Scientist: What surface does this nanobody cover on bacterial large ribosomal subunit protein bL21?

The target sequence is: MAKNISTMPQFDHYAIFKTGGKQYQALEGKTIAIEKLNAQQGEIVTFDTVLLRKVDNKVEIGQPYLQSTIKAIVVKHDKGPKIVVFKFKRRKKYRKKTGHRQLMTIIRVQSI

The starting binder is: EVQLVESGGGLVQAGGSLRLSCVASGITSSDNFNAWYRQPPGNERDWVATILERRTFYADSVKGRFTVSRDNAKNTLYLQMNSLEPEDTATYYCWDVKRNIWGQGTLVTVSS

Computed backbone of the complex, before any changes:
């Protein structure tokens, strides 16, 4: 299968950071949904796990992390799409149906 | 170079009110200093309030009593504090989030 090599989108001003075991692209002034944080709406959060930063055509790559930080404002906490999980207890022959939605935090990136 | 100067602190009785100001000197934009924090004696800094464009956010402990606002023409961030409690005693700081610049702080003491 011929593939275009998938690379990060071509932007002039962004960073890549890691939180909650996942990587995210940060663009100043934009919002992103990330793994839930223990922070209040409106609180400013700082990420120091910055993997890559591109500003003014200058690309910096962490080994493993850069010295720079990303600051963002917590806009809200939300639930992701509902995922239905079926569980059975064999000994009692129960059927248990639970709904599950991944918890997430919406942040607005202030600086990279 | 940007400097932030808080003012308006002082001694006030419980139930009273104070209005804090944070004036930015130098070149800045309204998106860069938009948060109030406080440090109670012997404790770490706690988030108080954030203003993002026209949206405001408050820590649960101050909701309904404190109001953050901003006058862009004067490069000034305000914190109106009503119904003050002894637990509000702290040094109050404003923060230029993008530049990571803090003011020197203004002391608020609330007596019972």
């Amino acid at each position: 299968m011929a593939k275009n090599i998938s690379t990060m989108p071509q932007f002039d001003h962004y960073a890549i950071f890691k939180t909650g075991g996942k990587q995210y692209q940060a663009l100043e002034g934009k919002t992103i949904a990330i793994e839930k944080l223990n922070a209040q709406q409106g609180e400013i959060v700082t990420f120091d796990t910055v993997l890559l930063r591109k500003v003014d055509n200058k690309v910096e790559i962490g080994q493993p992390y850069l010295q720079s930080t990303i600051k963002a404002i917590v806009v809200k906490h939300d639930k992701g799409p509902k995922i239905v999980v079926f569980k059975f207890k064999r000994r009692k022959k129960y059927r248990k149906k639970t709904g599950h939605r991944q918890l997430m935090t919406i942040i607005r990136v202030q600086s990279i | 170079e940007v400097q932030l100067v808080e003012s308006g602190g002082g001694l006030v009785q419980a139930g009273g009110s104070l209005r804090l100001s944070c004036v930015a000197s130098g070149i800045t934009s309204s998106d860069n200093f938009n948060a109030w924090y406080r440090q109670p004696p012997g404790n770490e800094r706690d988030w108080v309030a954030t203003i993002l464009e026209r949206r405001t956010f408050y820590a649960d402990s101050v909701k309904g009593r404190f109001t953050v606002s901003r006058d862009n023409a004067k490069n000034t961030l305000y914190l109106q504090m009503n119904s003050l409690e002894p637990e509000d005693t702290a040094t109050y700081y404003c923060w230029d989030v993008k530049r990571n610049i803090w003011g020197q702080g203004t002391l608020v003491t609330v007596s019972s």

Colleague: It covers a loop carrying target Gln40 and Gln41, and strands where Gly42 and the hydrophobic Ile44 and Ile73 lie near charged residues such as Lys71 and Arg108. Numbering is sequential along each chain, with no antibody scheme. Every structure, gain and loss we discuss is a computational estimate rather than a measurement.

Scientist: Does Arg55→Trp/Phe57→Lys, in the binder's CDR2, compromise recognition of the target?

Colleague: Yes, predicted recognition suffers badly. Binder Arg55 only grazes target Val75, while Phe57 rests against target Gln41 and Gly42. The variant has no reliable placement. Losing a flat ring over the exposed glycine backbone could be responsible, but so could the bulky tryptophan.

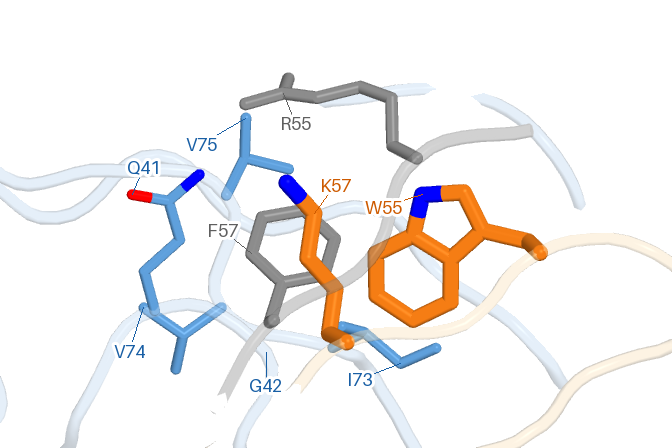
Arg55→Trp/Phe57→Lys, with old side chains in gray, new ones in orange, and target Gln41, Gly42, Ile73 and Val75 in blue. Dashes in these pictures mark polar contacts in a single prediction; the text counts only contacts that most of the models share.

Scientist: Does Thr50→Tyr/Leu52→Ile, also in CDR2, leave affinity intact?

Colleague: No, predicted affinity drops steeply. Binder Thr50 hydrogen-bonds to the backbone of target Gly42 and touches Ile73, while binder Leu52 meets target Ile73 and Arg108. No convincing complex emerges. Tyrosine's hydroxyl probably reaches too far to replace threonine's, though isoleucine's different branching may contribute.

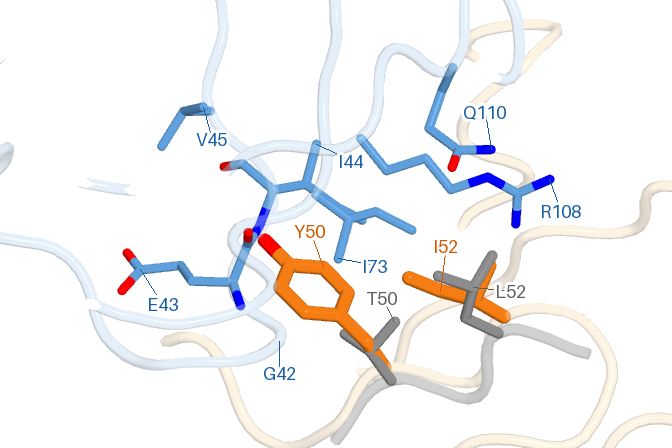
Thr50→Tyr/Leu52→Ile laid onto the baseline pose, near target Gly42, Ile44, Ile73 and Arg108.

Scientist: Does Leu52→Met/Lys98→Ser do anything to binding at all?

Colleague: Yes, it weakens predicted binding and leaves the pose uncertain. Methionine is more flexible than the leucine beside target Ile73 and Arg108. In CDR3, serine cannot reproduce the salt bridge from Lys98 to target Glu28 and may not reach target Ser111. Either edit could carry the cost.

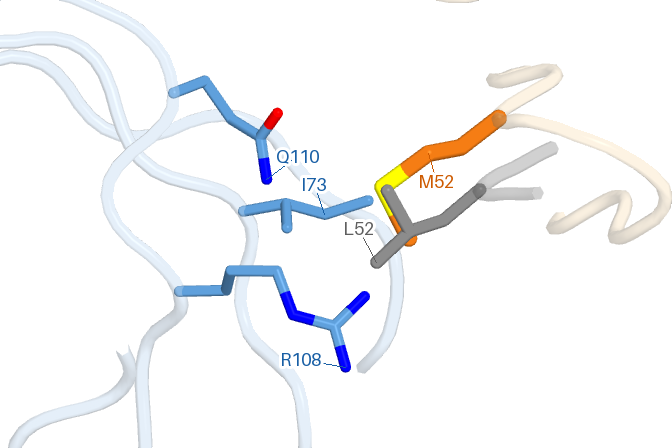
Leu52→Met with target Ile73, Arg108 and Gln110.

Scientist: How would binding shift if the binder took on Ala35→Trp in CDR1?

Colleague: It is predicted to weaken greatly. The alanine just brushes target Ile44, and with tryptophan the binder finds no dependable position. I infer that there is too little room for so large a ring, however light the original contact.

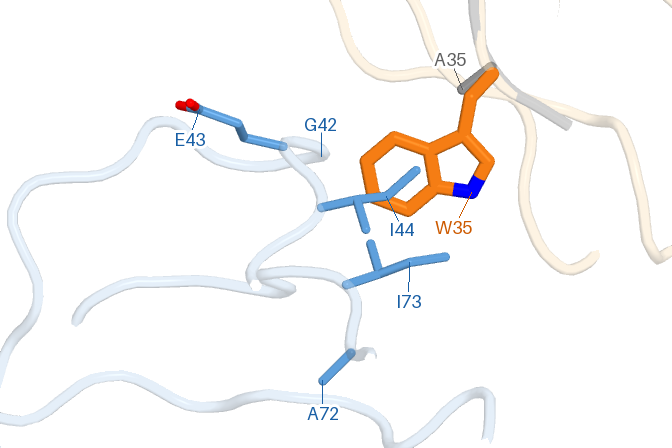
Ala35→Trp laid onto the baseline pose, near target Gly42, Glu43, Ile44 and Ile73.

Scientist: Does Asp31→Phe/Asn100→Tyr compromise recognition?

Colleague: Yes, severely, in the prediction. Asp31 in CDR1 skims target Gln110, and Asn100 in CDR3 lies against target Lys71. Both small polar residues become aromatics, which these sites may not accommodate, but without a trustworthy pose I cannot locate the trouble.

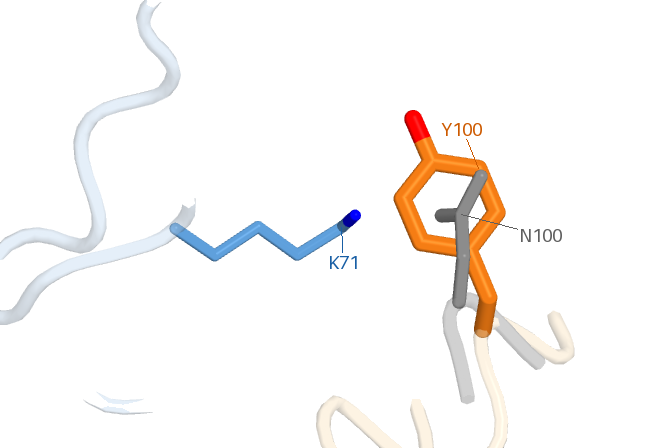
Asn100→Tyr with target Lys71.

Scientist: Does affinity stay intact with Trp95→Ser/Asn100→Glu in CDR3?

Colleague: No, computed affinity falls sharply, and the binder's placement becomes unclear. Binder Trp95 covers target Ile44 and Lys71, and serine offers almost none of that nonpolar surface. Glutamate could in principle pair with the lysine, so I suspect the missing ring, although this variant doesn't isolate it.

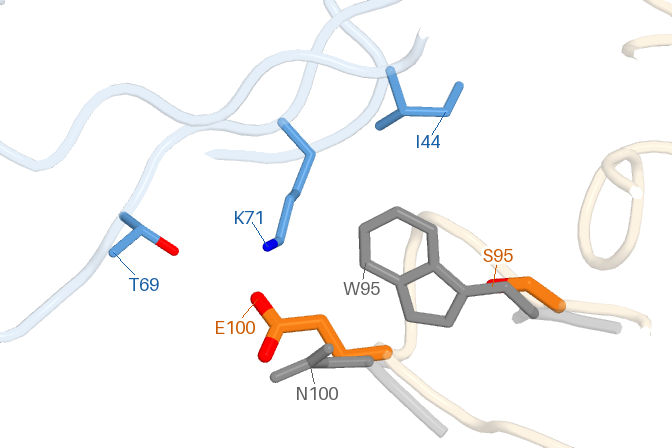
Trp95→Ser/Asn100→Glu with target Ile44, Thr69 and Lys71.

Scientist: Does Thr50→Val/Phe57→His have any effect on binding?

Colleague: Yes, modelled binding is much weaker, with no settled pose. Valine resembles threonine in shape but lacks the hydroxyl for bonding to the backbone of target Gly42. Histidine offers target Gln41 and Gly42 a smaller, more polar ring. Both edits plausibly loosen the hold on the same short stretch.

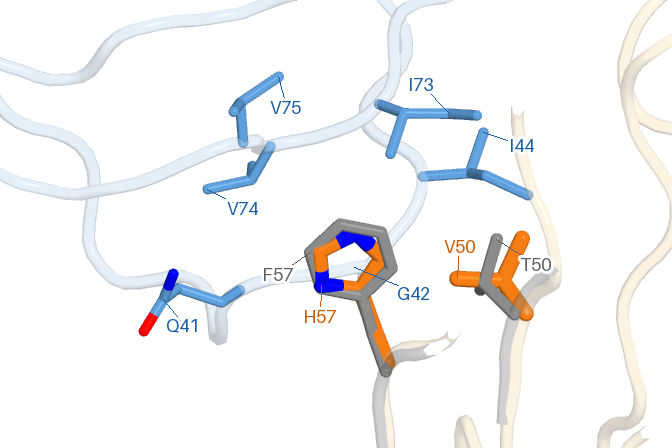
Thr50→Val/Phe57→His laid onto the baseline pose, near target Gln41, Gly42, Ile44 and Ile73.

Scientist: How would binding respond to Leu52→Asn/Ala59→Val in CDR2?

Colleague: It is expected to weaken a great deal. Asparagine puts a polar amide where leucine meets target Ile73 and Arg108, and valine adds bulk where alanine scarcely reaches target Gln40. A poorer match to the isoleucine is plausible, but the complex is too uncertain to show it.

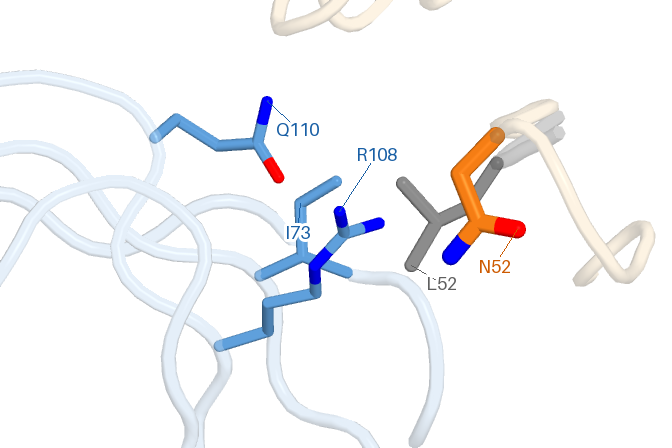
Leu52→Asn laid onto the baseline pose, near target Ile73, Arg108 and Gln110.

Scientist: Does Asp31→Pro on its own compromise recognition?

Colleague: Yes, predicted recognition is far poorer, and no credible pose remains. The aspartate's faint contact with target Gln110 hardly explains that. Proline restricts the backbone and removes an amide hydrogen, so it may reshape CDR1. The aspartate itself may also matter, since the earlier variant with phenylalanine here fares badly too.

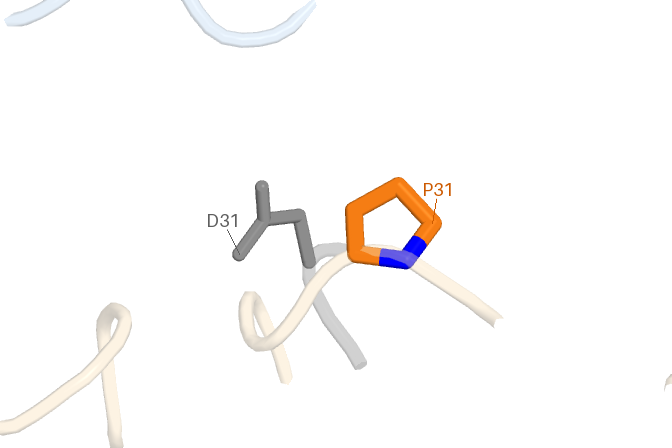
Asp31→Pro laid onto the baseline pose.

Scientist: Does Glu53→Asp/Asn100→Asp leave the binder's affinity intact?

Colleague: Predicted affinity actually increases, and this variant replaces the starting design as the baseline. In CDR2, the shorter Asp53 keeps the salt bridge to target Arg108. Binder Asp100 still lies against target Lys71 and now forms a salt bridge with it, while binder Val97 gains contact with target Gln110. Adding a complementary charge at position 100 without adding bulk is the likeliest explanation, though the edits aren't separated.

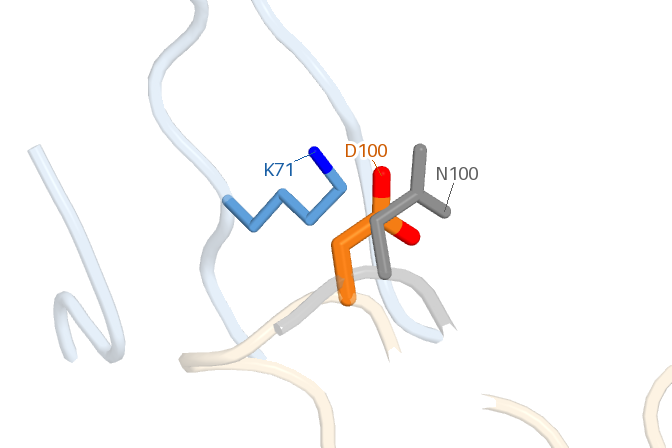
Asn100→Asp with target Lys71.

Scientist: Does Phe33→Leu/Ala59→His do anything to binding?

Colleague: Yes, it strengthens predicted binding, so both edits join the baseline. The contacts don't explain why. Neither residue at CDR1 position 33 touches the target consistently, and histidine, like alanine, only brushes target Gln40. Binder framework residue Asp60 even loses its backbone hydrogen bond to that glutamine.

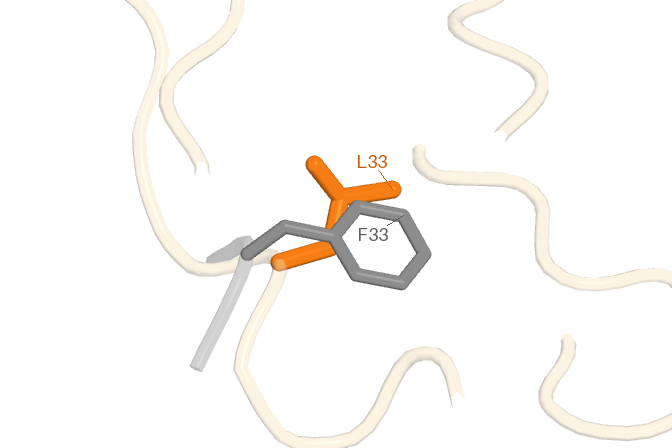
Phe33→Leu in the binder.

Scientist: How would binding shift with Asn34→Leu, next door in CDR1?

Colleague: It is predicted to strengthen, and the edit is carried forward. Asn34 rests on target Ile73, whereas leucine makes no lasting target contact. Elsewhere, the backbones of binder Tyr58 and Asp60 gain hydrogen bonds to target Gln40, as does the Asp60 side chain. Meanwhile binder Leu52 leaves target Arg108, and binder Lys98 loses its salt bridge to target Glu28. The benefit seems indirect, perhaps a reseating of the binder toward the target loop.

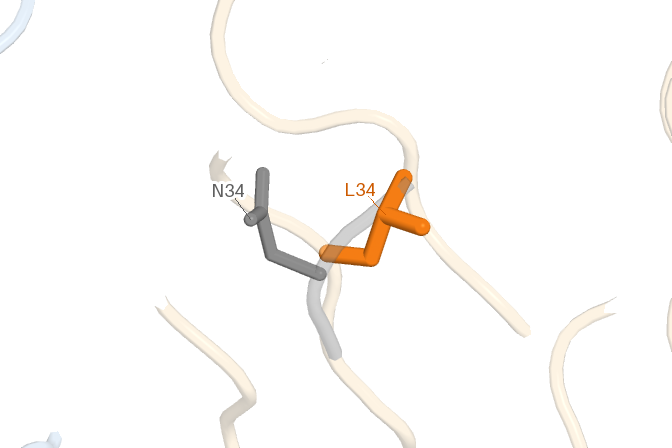
Asn34→Leu, with the earlier binder laid onto the variant's pose.

Scientist: Does Val97→Asp/Asp100→Ser in CDR3 compromise recognition?

Colleague: Yes, modelled recognition is heavily compromised. In the baseline, Val97 nestles against target Ile44 and Lys71, and Asp100 pairs with that lysine. The variant sits differently, with Asp97 forming a salt bridge to target Lys54 and Ser100 grazing target Gln10. Putting charge beside an isoleucine while removing the lysine's partner probably spoils the original site, and the new bridge doesn't compensate.

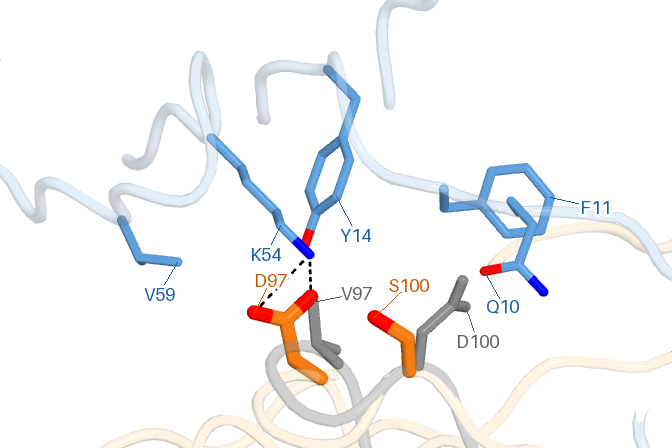
Val97→Asp/Asp100→Ser, with the earlier binder laid onto the variant's pose, near target Gln10, Phe11, Tyr14 and Lys54.

Scientist: Is affinity left intact by Leu52→Asn/Phe57→Ser?

Colleague: No, expected affinity plunges, and the binder cannot be placed reliably. Its Leu52 now only skims target Ile73 and Gln110, whereas its Phe57 spans target Gln41, Gly42 and Ile73. That points toward the lost ring, but asparagine at position 52 also appears in an earlier poor variant and remains a suspect.

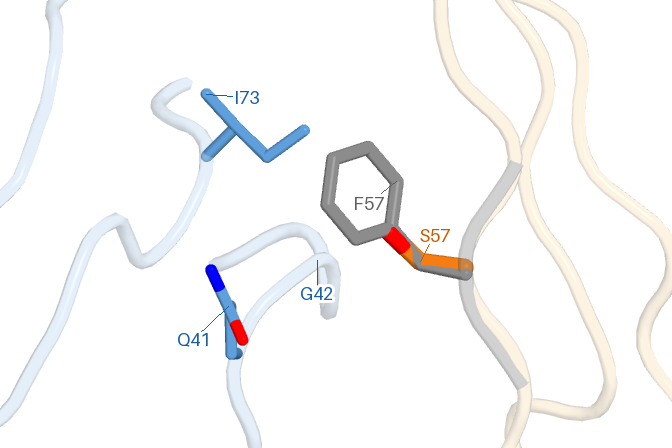
Phe57→Ser laid onto the baseline pose, near target Gln41, Gly42 and Ile73.

Scientist: Does the reversal Leu33→Phe change binding at all?

Colleague: Yes, it weakens computed binding. In the present baseline, binder Leu33 reaches target Ile44 and Gln110, and phenylalanine does the same. Binder Thr50 gains contact with target Ile44, but binder Lys98 slips off target Gln110. This single edit supports leucine here, perhaps because the larger, rigid ring nudges its neighbours out of place.

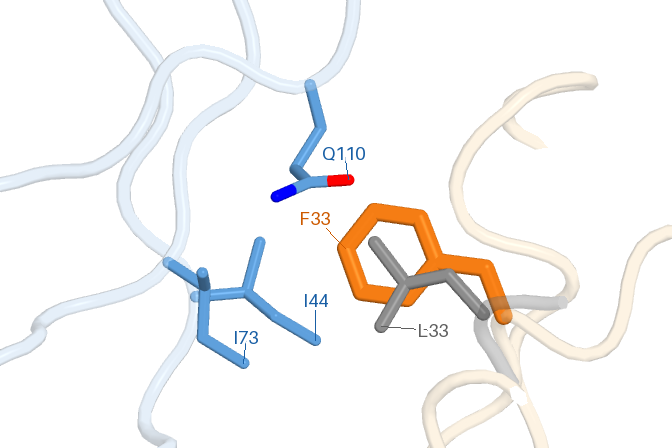
Leu33→Phe with target Ile44, Ile73 and Gln110.

Scientist: And how would binding shift with the double reversal, Leu33→Phe/His59→Ala?

Colleague: It is predicted to weaken. Phenylalanine again meets target Ile44 and Gln110, binder Lys98 again leaves that glutamine, and position 59 stays marginal at target Gln40. This time the binder's Tyr58 backbone and Asp60 side chain also lose their hydrogen bonds to Gln40. Histidine may support those bonds in this baseline, but its own effect on the outcome is unclear.

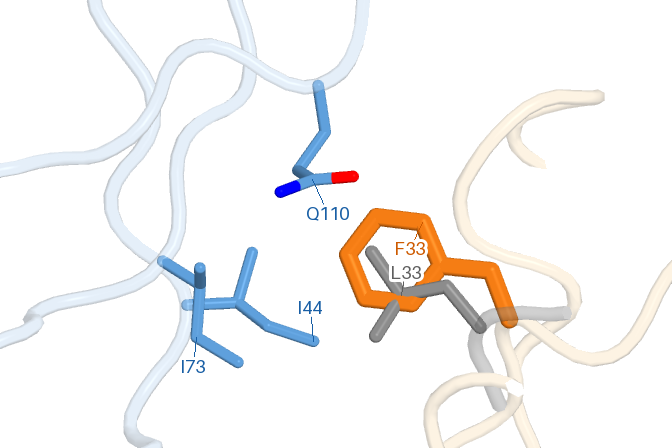
Leu33→Phe in the double variant, with target Ile44, Ile73 and Gln110.

Scientist: Does Tyr58→Val in CDR2 compromise recognition?

Colleague: Yes, predicted recognition declines. The hydrogen bond to target Gln40 survives, as it comes from the backbone, yet binder Lys98 loses touch with target Gln110. The local contacts don't explain the decline, though tyrosine may help hold the binder's shape.

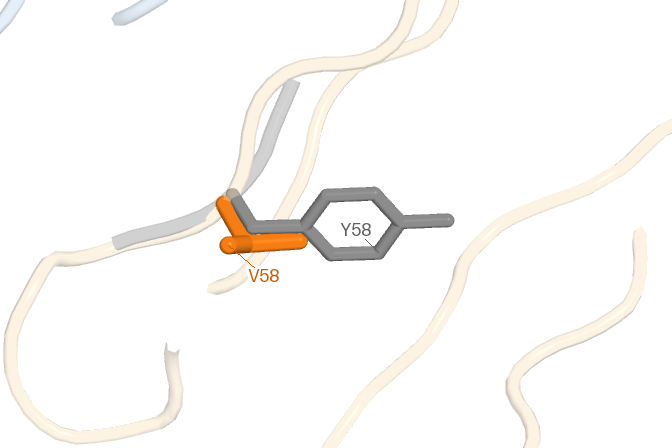
Tyr58→Val in the binder.

Scientist: Does Leu33→Ile/Phe57→Trp leave the binder's affinity intact?

Colleague: No, modelled affinity drops. Isoleucine keeps leucine's contact with target Ile44 but trades target Gln110 for Ile73. Tryptophan covers target Gln41, Gly42 and Ile73 as phenylalanine does, and binder Lys98 leaves target Gln110. Uncovering that glutamine may be the cost, though neither edit can be singled out.

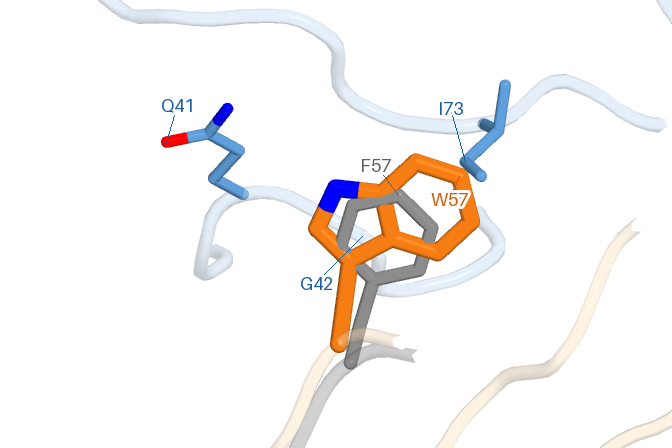
Phe57→Trp with target Gln41, Gly42 and Ile73.

Scientist: Does Lys98→Thr in CDR3 do anything to binding?

Colleague: Yes, it weakens predicted binding, so the baseline keeps Lys98. Lysine leans on target Gln110, while threonine makes no persistent contact. The salt bridge to target Glu28 is already absent from the baseline, so reach may matter more than that charge pairing. This would also fit the earlier variant with a short serine here.

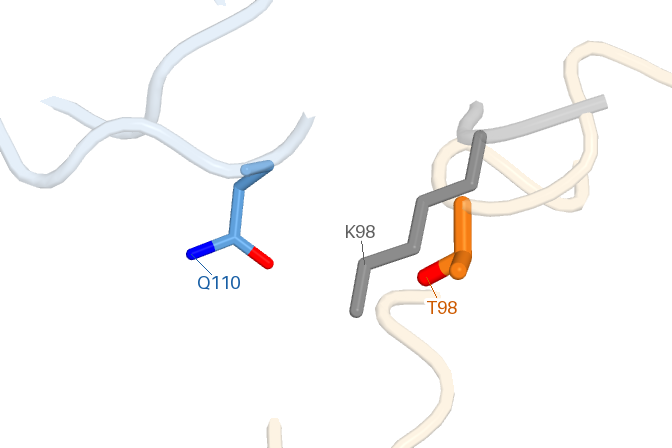
Lys98→Thr with target Gln110.

Scientist: Which design comes out best overall?

Colleague: The binder with Phe33→Leu/Asn34→Leu/Glu53→Asp/Ala59→His/Asn100→Asp. It is predicted to do far better than the start, and its interface is modelled with confidence.

Its sequence is: EVQLVESGGGLVQAGGSLRLSCVASGITSSDNLLAWYRQPPGNERDWVATILDRRTFYHDSVKGRFTVSRDNAKNTLYLQMNSLEPEDTATYYCWDVKRDIWGQGTLVTVSS

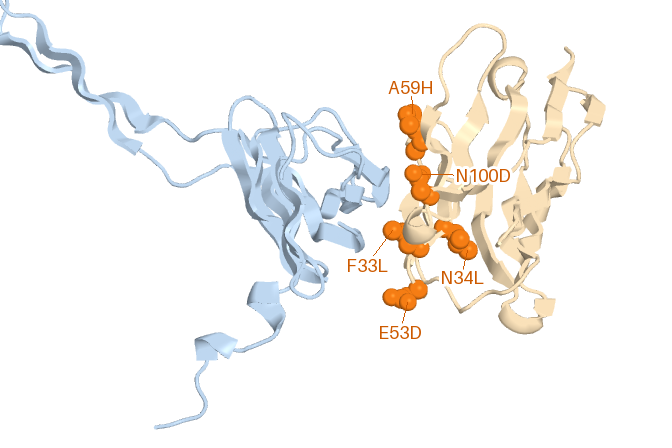
The whole final complex, with the target pale blue, the binder pale orange and side chains that differ from the start as orange spheres.

Scientist: What does this target want from a binder?

Colleague: The predictions favor nonpolar cover for target Ile44 from binder Leu33, Trp95 and Val97. The latter two also flank target Lys71, which pairs with a short acid, binder Asp100. Around target Gly42 they favor the rings of binder Trp47 and Phe57, with the small hydroxyl of Thr50 bonding to the target backbone. Target Gln40 takes hydrogen bonds from binder Tyr58 and Asp60, and target Gln110 suits the reach of binder Lys98. Leucine at binder position 34 is favored even without steady contact.

They disfavor tryptophan at binder position 35, proline at 31, phenylalanine at 33, and the shorter side chains tried at 58 and 98. Paired edits also caution, less directly, against losing the hydroxyl at 50, replacing the rings at 57 or 95, making 52 polar or putting an acid at 97.